Student: How does a helical binder grip a site made mostly of strands, where greasy side chains sit among polar backbone groups and charged loops?

Tutor: It has to cover the greasy patches while finding partners for the polar groups it buries. Here that site belongs to a bacterial pyrimidine/purine nucleoside phosphorylase. All the structures and binding outcomes we discuss are computed, and none has been measured.

Student: The target sequence is: MDFTNATIIKKANVYFDGKVSSRTVVLPSGERKTLGFMMPGEYVFGTDAPELMELLAGQAEVRLKEEDPPKTYREGDTFSVPGKSSYSIRAITCLDYCCSYL

And the starting minibinder, 91 residues long, is: GVLSDSQREQMLQFFRSAMYIVLRKNGLSGSEASELEEKFKNIPKNLSAQEMYNRMVKEFKKQFGKLFDKEFDKELKKEFKEFKKYLKRQQ

Predicted structure:
Amino acid sequence: MDFTNATIIKKANVYFDGKVSSRTVVLPSGERKTLGFMMPGEYVFGTDAPELMELLAGQAEVRLKEEDPPKTYREGDTFSVPGKSSYSIRAITCLDYCCSYL
Amino acid sequence: GVLSDSQREQMLQFFRSAMYIVLRKNGLSGSEASELEEKFKNIPKNLSAQEMYNRMVKEFKKQFGKLFDKEFDKELKKEFKEFKKYLKRQQ
Repeated sequence: MDFTNATIIKKANVYFDGKVSSRTVVLPSGERKTLGFMMPGEYVFGTDAPELMELLAGQAEVRLKEEDPPKTYREGDTFSVPGKSSYSIRAITCLDYCCSYL
Repeated sequence: GVLSDSQREQMLQFFRSAMYIVLRKNGLSGSEASELEEKFKNIPKNLSAQEMYNRMVKEFKKQFGKLFDKEFDKELKKEFKEFKKYLKRQQ
């Protein structure tokens, strides 16, 4: 589902030597999201607010805790991360994603 | 040279990732990260990559000294060398 009447923050968020990038979008409600892209690779992200990750394209393996077995997610799947936590993600392919900050 | 605002933000993300790797290996949460993240944001602007790295390592060691062992230090230095090469290509 596309966003309408959103504010798009022009400066990109860039991580991991350019392998991950995103743009911040603010909806009329004040809700924030980032629309992002990841090259294949392994990444660790911390969270402040709780997050809902939606994979728009590609395939990934995710661990919420270091000791967890990885879970596979693909196009159309979502996963949630608690606030003040972290996750690791292995982008098996390039990923296109939307992250919602709850 | 002196880091741009965008390069400074990328330095912060570099260290944030390293911090969460240590926390996860030790079963710790992002709650332990908040104080260090504030200290990182207070590091002066107008520093080179090396100067900022040295200050961030100092703060990291103060907060997590028991967890900042010699193996982690060695790997962090190695990763930082590659990160510096990446930053140079952005000029």

Where do they meet?

Tutor: Mostly along the binder's first helix. Its Gln10, Gln13, Ser17 and Ile21 rest on target Val14, Tyr15, Phe16 and Val44 respectively, while its Arg24 forms a salt bridge with target Glu66. Each round swaps binder residues in the running best, initially this design.

Student: Would Tyr86→His tighten or loosen the grip on the target?

Tutor: Loosen it greatly, by prediction. Tyr86, in the fourth helix, lies against target Asp17 and Gly18 and hydrogen-bonds to the Gly18 backbone. The shorter histidine may not reach, but the variant has no reliable pose to inspect.

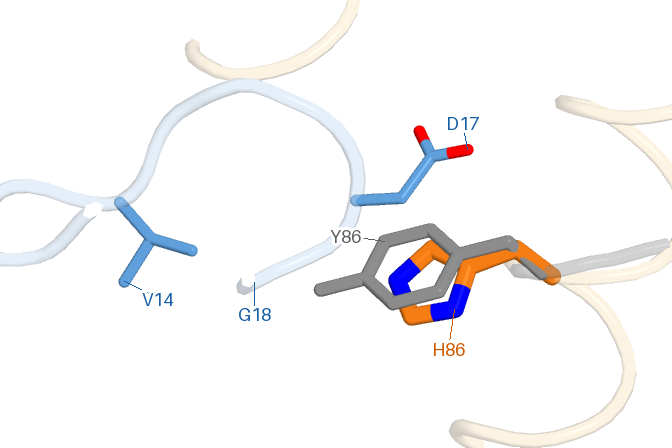
Tyr86→His overlaid on the earlier pose, with the old side chain gray, the new one orange, and target Val14, Asp17 and Gly18 blue. Dashes in these pictures mark polar contacts in a single prediction; the description keeps to bonds found in a majority of the models.

Student: Does Arg89→Ala reduce the binder's affinity for the target?

Tutor: Yes, predicted affinity falls sharply, and the docking becomes uncertain. Arg89, also in the fourth helix, has no steady contact with the target, so contacts don't explain this.

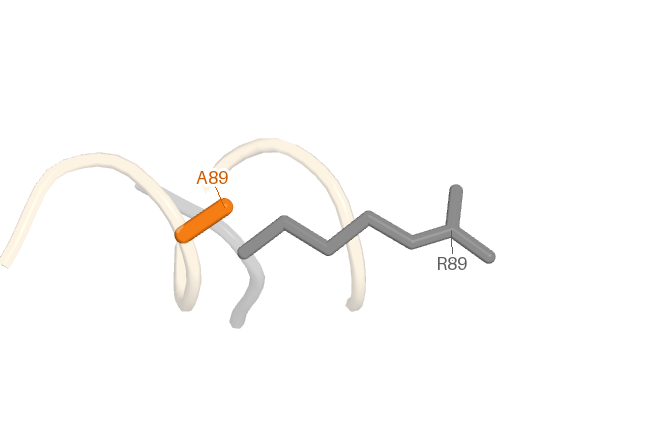
Arg89→Ala, with no target residue close enough to draw.

Student: Would the Glu82→Ser variant bind better or worse than the running best?

Tutor: Far worse, in the model, with no dependable pose. This fourth-helix glutamate makes no lasting target contact either, so the cause is unclear.

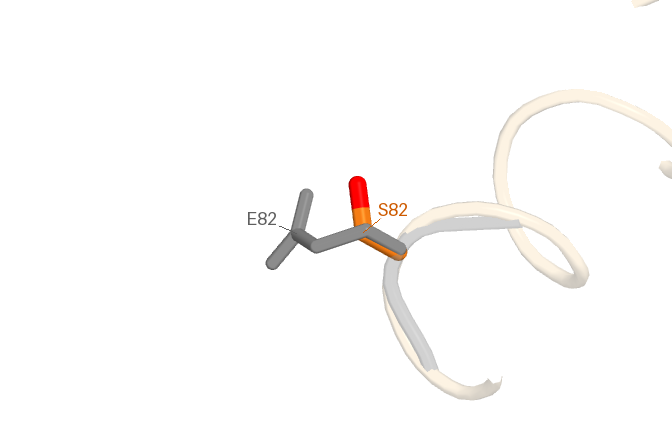
Glu82→Ser overlaid on the earlier pose, with no target residue nearby.

Student: Do Gln10→Asn and Gln90→Asn together strengthen binding?

Tutor: No, predicted binding gets weaker, and the placement is uncertain. Both swaps shorten an amide side chain. Gln10 rests on target Val14, while Gln90, at the end of the fourth helix, has no steady partner. We can't divide the blame, and we keep the starting design.

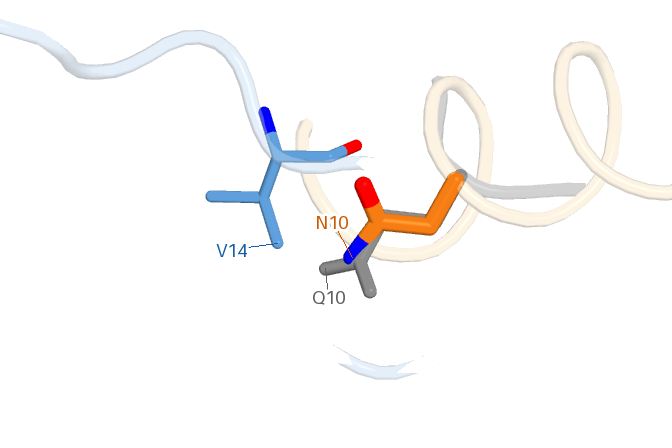
Gln10→Asn overlaid on the earlier pose, beside target Val14.

Student: Would Tyr20→Trp with Asn26→Ala tighten or loosen the grip?

Tutor: Tighten it, the prediction says, so this becomes the running best. Both sit in the first helix. Tyr20 covers target Gly46 and Ser86, and tryptophan extends that to Lys84 and Ser85. Binder Ser17 also gains a hydrogen bond to the target's Val44 backbone. A broad ring plausibly suits the flat surface a glycine leaves. Position 26 has no steady contact before or after, though its contribution isn't separated out.

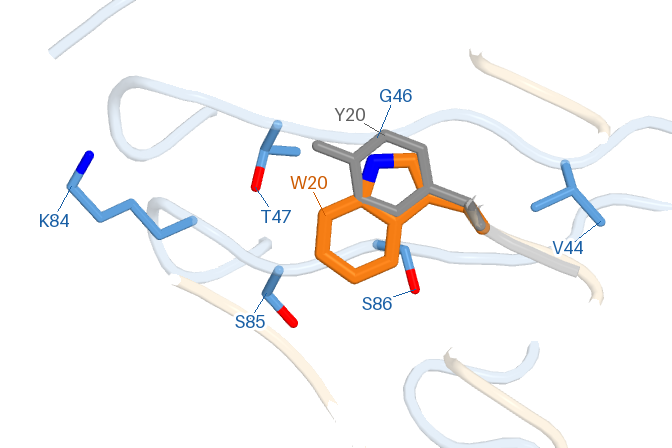
Tyr20→Trp among target Val44, Gly46, Thr47, Lys84, Ser85 and Ser86.

Student: Do Arg16→Lys, Ser29→Ile and Tyr86→Lys together reduce affinity?

Tutor: Yes, computed affinity drops steeply, leaving no trustworthy pose. Arg16, in the first helix, hydrogen-bonds to the target's Gly46 backbone, Ser29 grazes target Lys84 from a loop, and Tyr86 leans on target Asp17 and Gly18. Losing arginine's broad hydrogen-bonding tip or tyrosine's ring could matter, as could crowding by isoleucine.

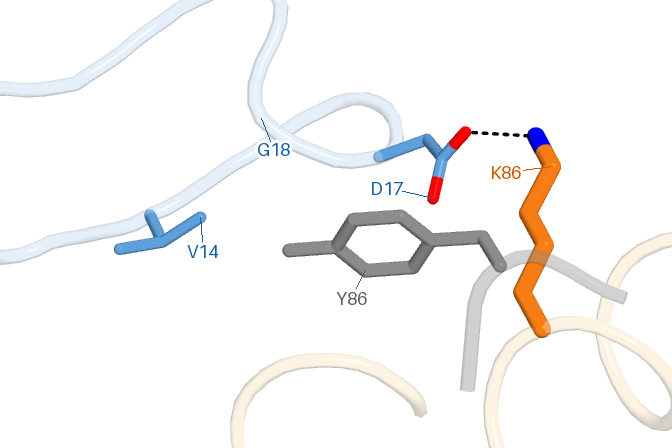
Tyr86→Lys near target Val14, Asp17 and Gly18.

Student: On this newer design, would Arg89→Ala bind better or worse than the running best?

Tutor: Neither; it is predicted to be about the same, and isn't kept. Neither residue holds a steady target contact. Perhaps the starting design was simply easier to unsettle.

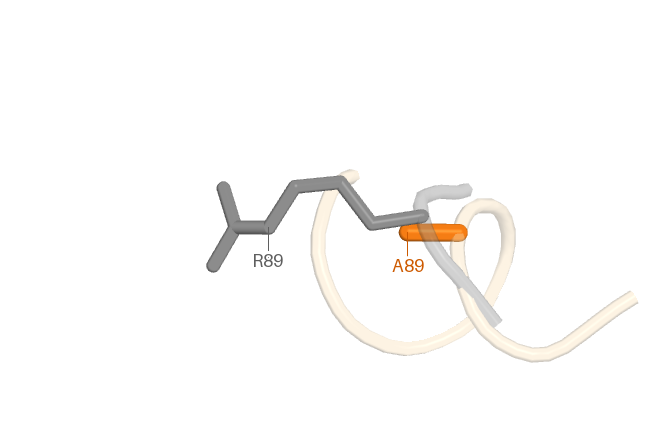
Arg89→Ala, with no target residue within drawing distance.

Student: Do Gln10→Glu, Ile21→Leu and Phe83→Trp strengthen binding?

Tutor: No, modelled binding gets much weaker, with no settled pose. The swaps put a charge against target Val14, reshape the side chain on target Val44, and enlarge a fourth-helix ring that only brushes target Asp17. Any of these could be responsible.

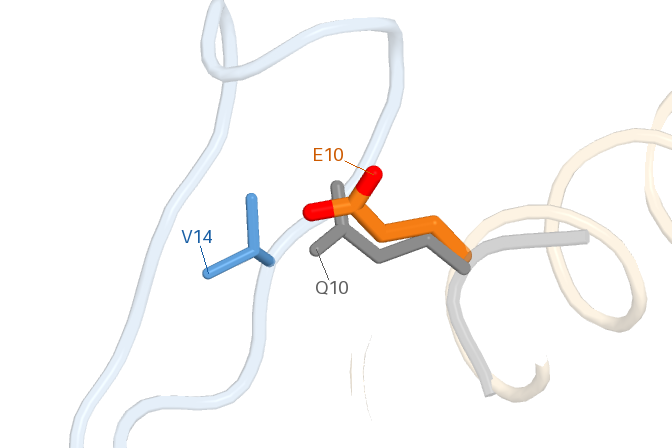
Gln10→Glu overlaid on the earlier pose, next to target Val14.

Student: Would Ser17→Asn tighten or loosen the grip?

Tutor: Tighten it considerably, by prediction, and we carry it forward. Serine touches target Phe16 and bonds to the Val44 backbone. Asparagine keeps Phe16, adds Phe45 and bonds to the Gly46 backbone instead. Its longer amide seems well suited to that strand.

The neighbours adjust too. Binder Gln13 gains a bond to the Gly46 backbone as Arg16 loses its own and settles on target Thr47, and Trp20 bonds to the target's Ser85 backbone. Binder Gln10 leaves Val14, and binder Gly30 loses its backbone bond to Lys84.

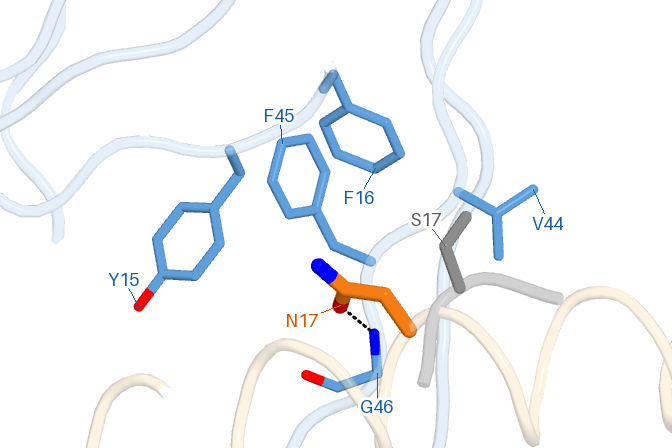
Ser17→Asn among target Tyr15, Phe16, Val44, Phe45 and Gly46.

Student: Do Glu37→Leu and Gln90→Phe reduce affinity?

Tutor: Yes, expected affinity decreases greatly, and the pose is unreliable. Glu37, in the second helix, sits near the like-charged target Asp48, so removing it might look helpful. Gln90 now contacts target Lys11 and bonds to the Ala12 backbone. Greasy replacements may suit these polar surroundings poorly, but neither is tested alone.

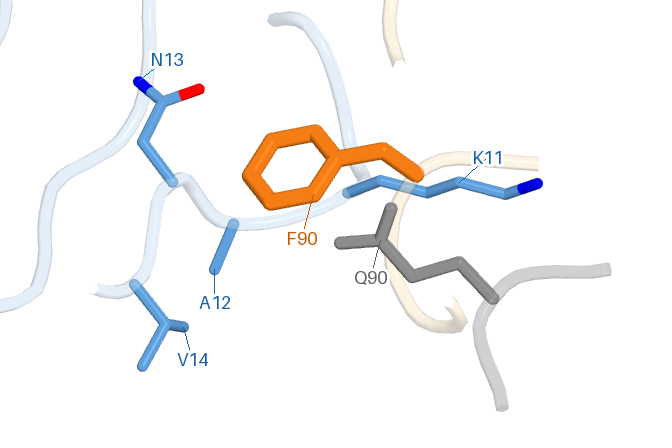
Gln90→Phe overlaid on the earlier pose, near target Lys11, Ala12, Asn13 and Val14.

Student: Would the Gln90→Glu variant bind better or worse than the running best?

Tutor: About the same, as modelled, so glutamine stays. Glutamate loses the bonds to target Lys11 and Ala12 and only skims the lysine, despite their opposite charges. Binder Leu87 picks up a backbone hydrogen bond to Lys11, which may compensate, while Arg24 sits less snugly on target Glu66.

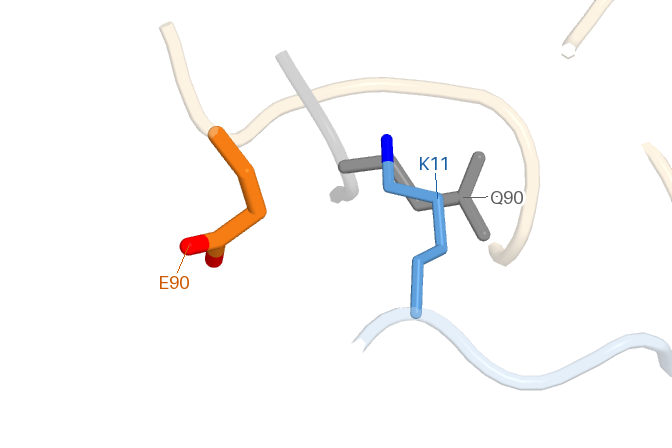
Gln90→Glu beside target Lys11, with the old binder overlaid on the new pose.

Student: Do Phe14→Val, Arg24→Ala and Phe83→Asn strengthen binding?

Tutor: No, predicted binding is far weaker, with no convincing pose. Binder Phe83 rests on target Tyr15, which Phe14 just brushes from the first helix. Arg24 pairs with target Glu66 and hydrogen-bonds to Ser86, Ser88 and the backbones of Arg63 and Leu64. Alanine can do none of that, making it a natural suspect, though shrinking two phenylalanines could also disturb the binder's core.

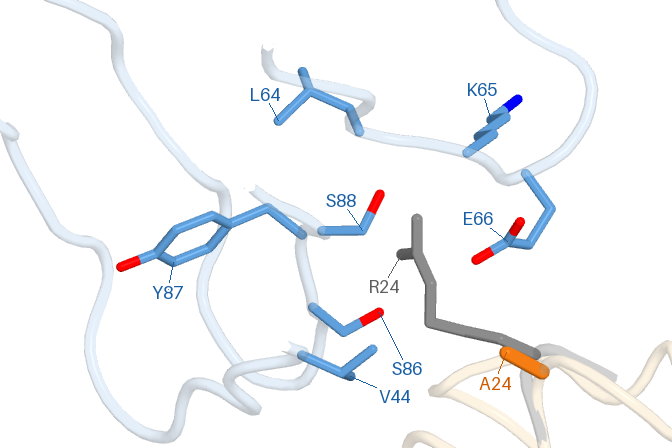
Arg24→Ala overlaid on the earlier pose, facing target Val44, Leu64, Lys65, Glu66, Ser86, Tyr87 and Ser88.

Student: Would Tyr86→Ala tighten or loosen the grip?

Tutor: Loosen it a great deal, the model suggests, and no clear pose emerges. In the running best, Tyr86 lies on target Val14 and bonds to the Ala12 backbone. A methyl group probably leaves too little to cover the valine.

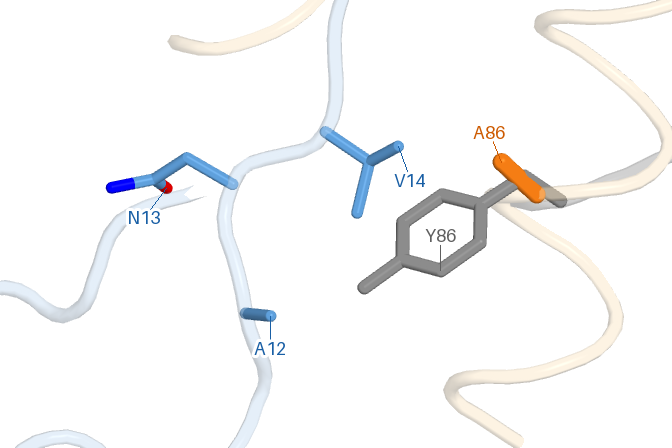
Tyr86→Ala overlaid on the earlier pose, near target Ala12, Asn13 and Val14.

Student: Does Trp20→Ile reduce affinity?

Tutor: Yes, predicted affinity plunges, and the docking is doubtful. Tryptophan spreads over target Gly46, Ser85 and Ser86 and bonds to the Ser85 backbone. Isoleucine has neither a flat face nor a side-chain donor, so being hydrophobic is apparently not enough.

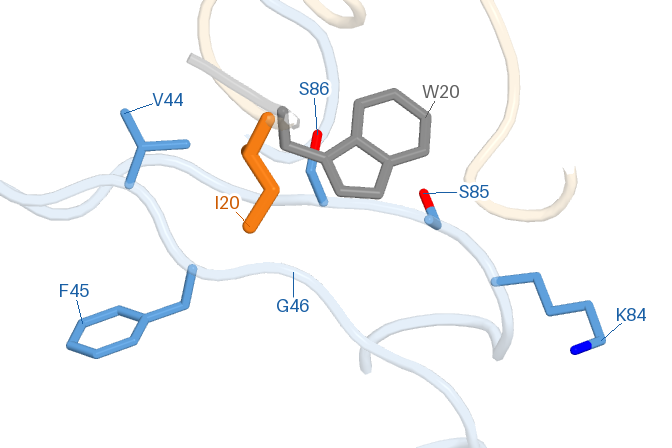
Trp20→Ile among target Val44, Phe45, Gly46, Lys84, Ser85 and Ser86.

Student: Would Arg24→Gly, Glu37→Gln and Lys41→His together bind better or worse than the running best?

Tutor: Much worse, by computation, without a credible pose. Glycine gives up Arg24's network and tends to destabilize helices. In the second helix, glutamine removes a like charge near target Asp48, but histidine probably forfeits Lys41's salt bridge to it. Again, suspicion falls on Arg24 without isolating it.

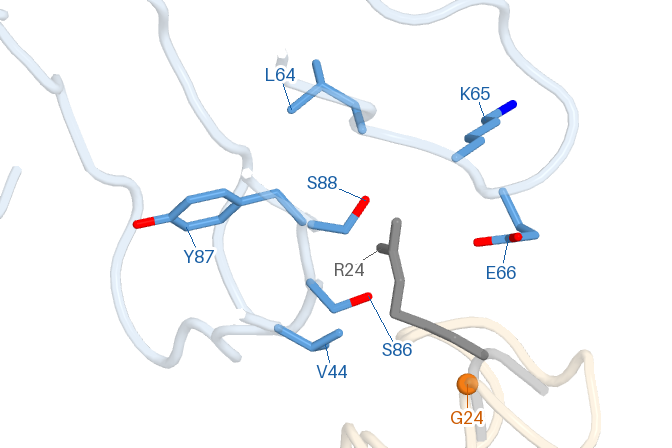
Arg24→Gly facing target Val44, Leu64, Lys65, Glu66, Ser86, Tyr87 and Ser88.

Student: Does Gln10→Asn on its own strengthen binding?

Tutor: Yes, it strengthens predicted binding and joins the running best. Glutamine here touches only target Asn13. Asparagine adds Tyr15 and a hydrogen bond to the Val14 backbone, so the shorter amide seems better placed. Binder Arg24 gains packing on target Ser86, while Phe83 leaves Tyr15. The earlier loss with this swap involved another background and a second swap.

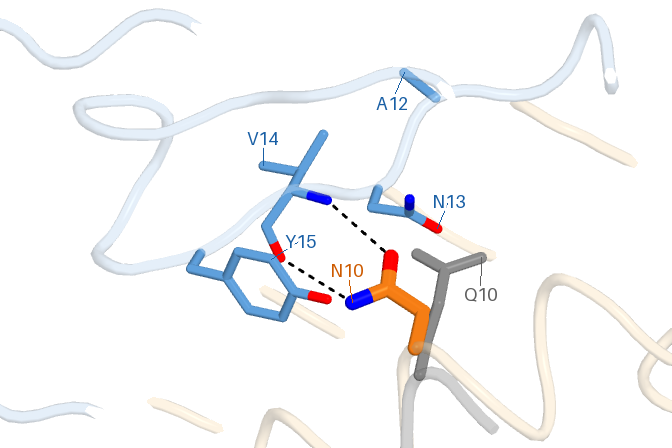
Gln10→Asn beside target Ala12, Asn13, Val14 and Tyr15.

Student: Would Glu82→Ser, Phe83→Leu and Tyr86→His together tighten or loosen the grip?

Tutor: Tighten it, according to the prediction, and all three are kept. Glu82 now sits near the like-charged target Asp17, and serine replaces that likely repulsion with a hydrogen bond. Histidine keeps tyrosine's contact with target Val14, which position 83 only grazes either way. Binder Glu79 gains contact with target Phe16, and Arg24 loses its packing on Ser86.

No one swap earns the credit. Two fared badly alone in the starting design, where these positions had different contacts, so context seems to matter.

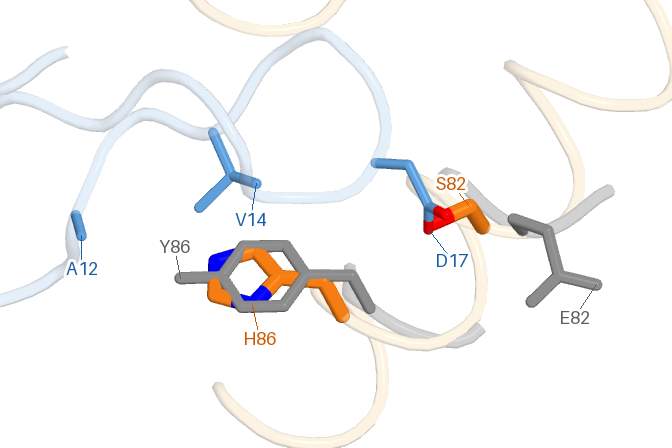
Tyr86→His and Glu82→Ser near target Ala12, Val14 and Asp17.

Student: Do Arg16→Asp and Ser34→Lys reduce affinity?

Tutor: Yes, modelled affinity decreases sharply, with no secure pose. Arg16 lies over target Gly46 and Thr47, and second-helix Ser34 touches target Lys84. The swaps could bring like charges together twice, aspartate near target Asp48 and lysine beside Lys84.

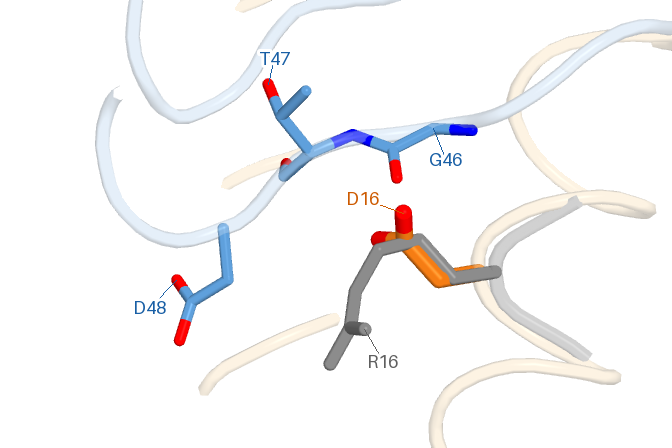
Arg16→Asp overlaid on the earlier pose, near target Gly46, Thr47 and Asp48.

Student: Would the Glu9→Tyr variant bind better or worse than the running best?

Tutor: Neither; the prediction is about level, so it isn't adopted. This first-helix glutamate has no steady partner, whereas tyrosine touches target Asn13 and bonds to Tyr101. Binder Arg24 regains its packing on Ser86, but Glu79 loses its packing on Phe16. New contacts need not add up to a gain.

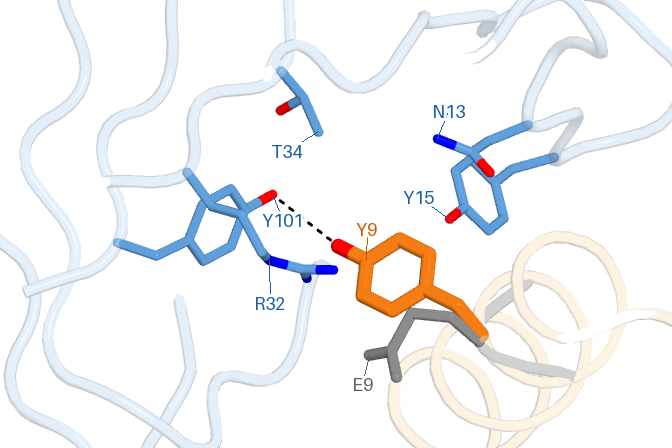
Glu9→Tyr among target Asn13, Tyr15, Arg32, Thr34 and Tyr101.

Student: Which design is best overall?

Tutor: The one carrying Gln10→Asn, Ser17→Asn, Tyr20→Trp, Asn26→Ala, Glu82→Ser, Phe83→Leu and Tyr86→His. It is predicted to bind far better than the start, with a confidently modelled interface.

Its sequence is: GVLSDSQRENMLQFFRNAMWIVLRKAGLSGSEASELEEKFKNIPKNLSAQEMYNRMVKEFKKQFGKLFDKEFDKELKKEFKSLKKHLKRQQ

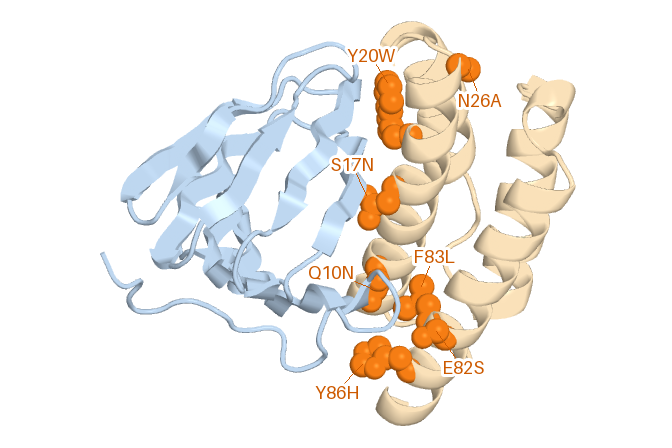
The whole final complex, with the target pale blue, the binder pale orange, and side chains that differ from the start as orange spheres.

Student: So what does this target want from a binder?

Tutor: The predictions favor a first helix that hydrogen-bonds to the target's backbone. That means asparagines at binder positions 10 and 17, reaching target Val14 and Gly46, and a broad ring at 20, with tryptophan covering Gly46, Ser85 and Ser86. They also support keeping Arg24 against target Glu66 and Arg16 over Gly46 and Thr47, though those were only changed alongside other residues. In the fourth helix, they favor a ring at 86 over target Val14 and, in combination, a small polar residue at 82 beside target Asp17.

They argue against isoleucine at 20 and alanine at 86 and, more tentatively, against greasy residues at 37 and 90 or new like charges near target Asp48 and Lys84.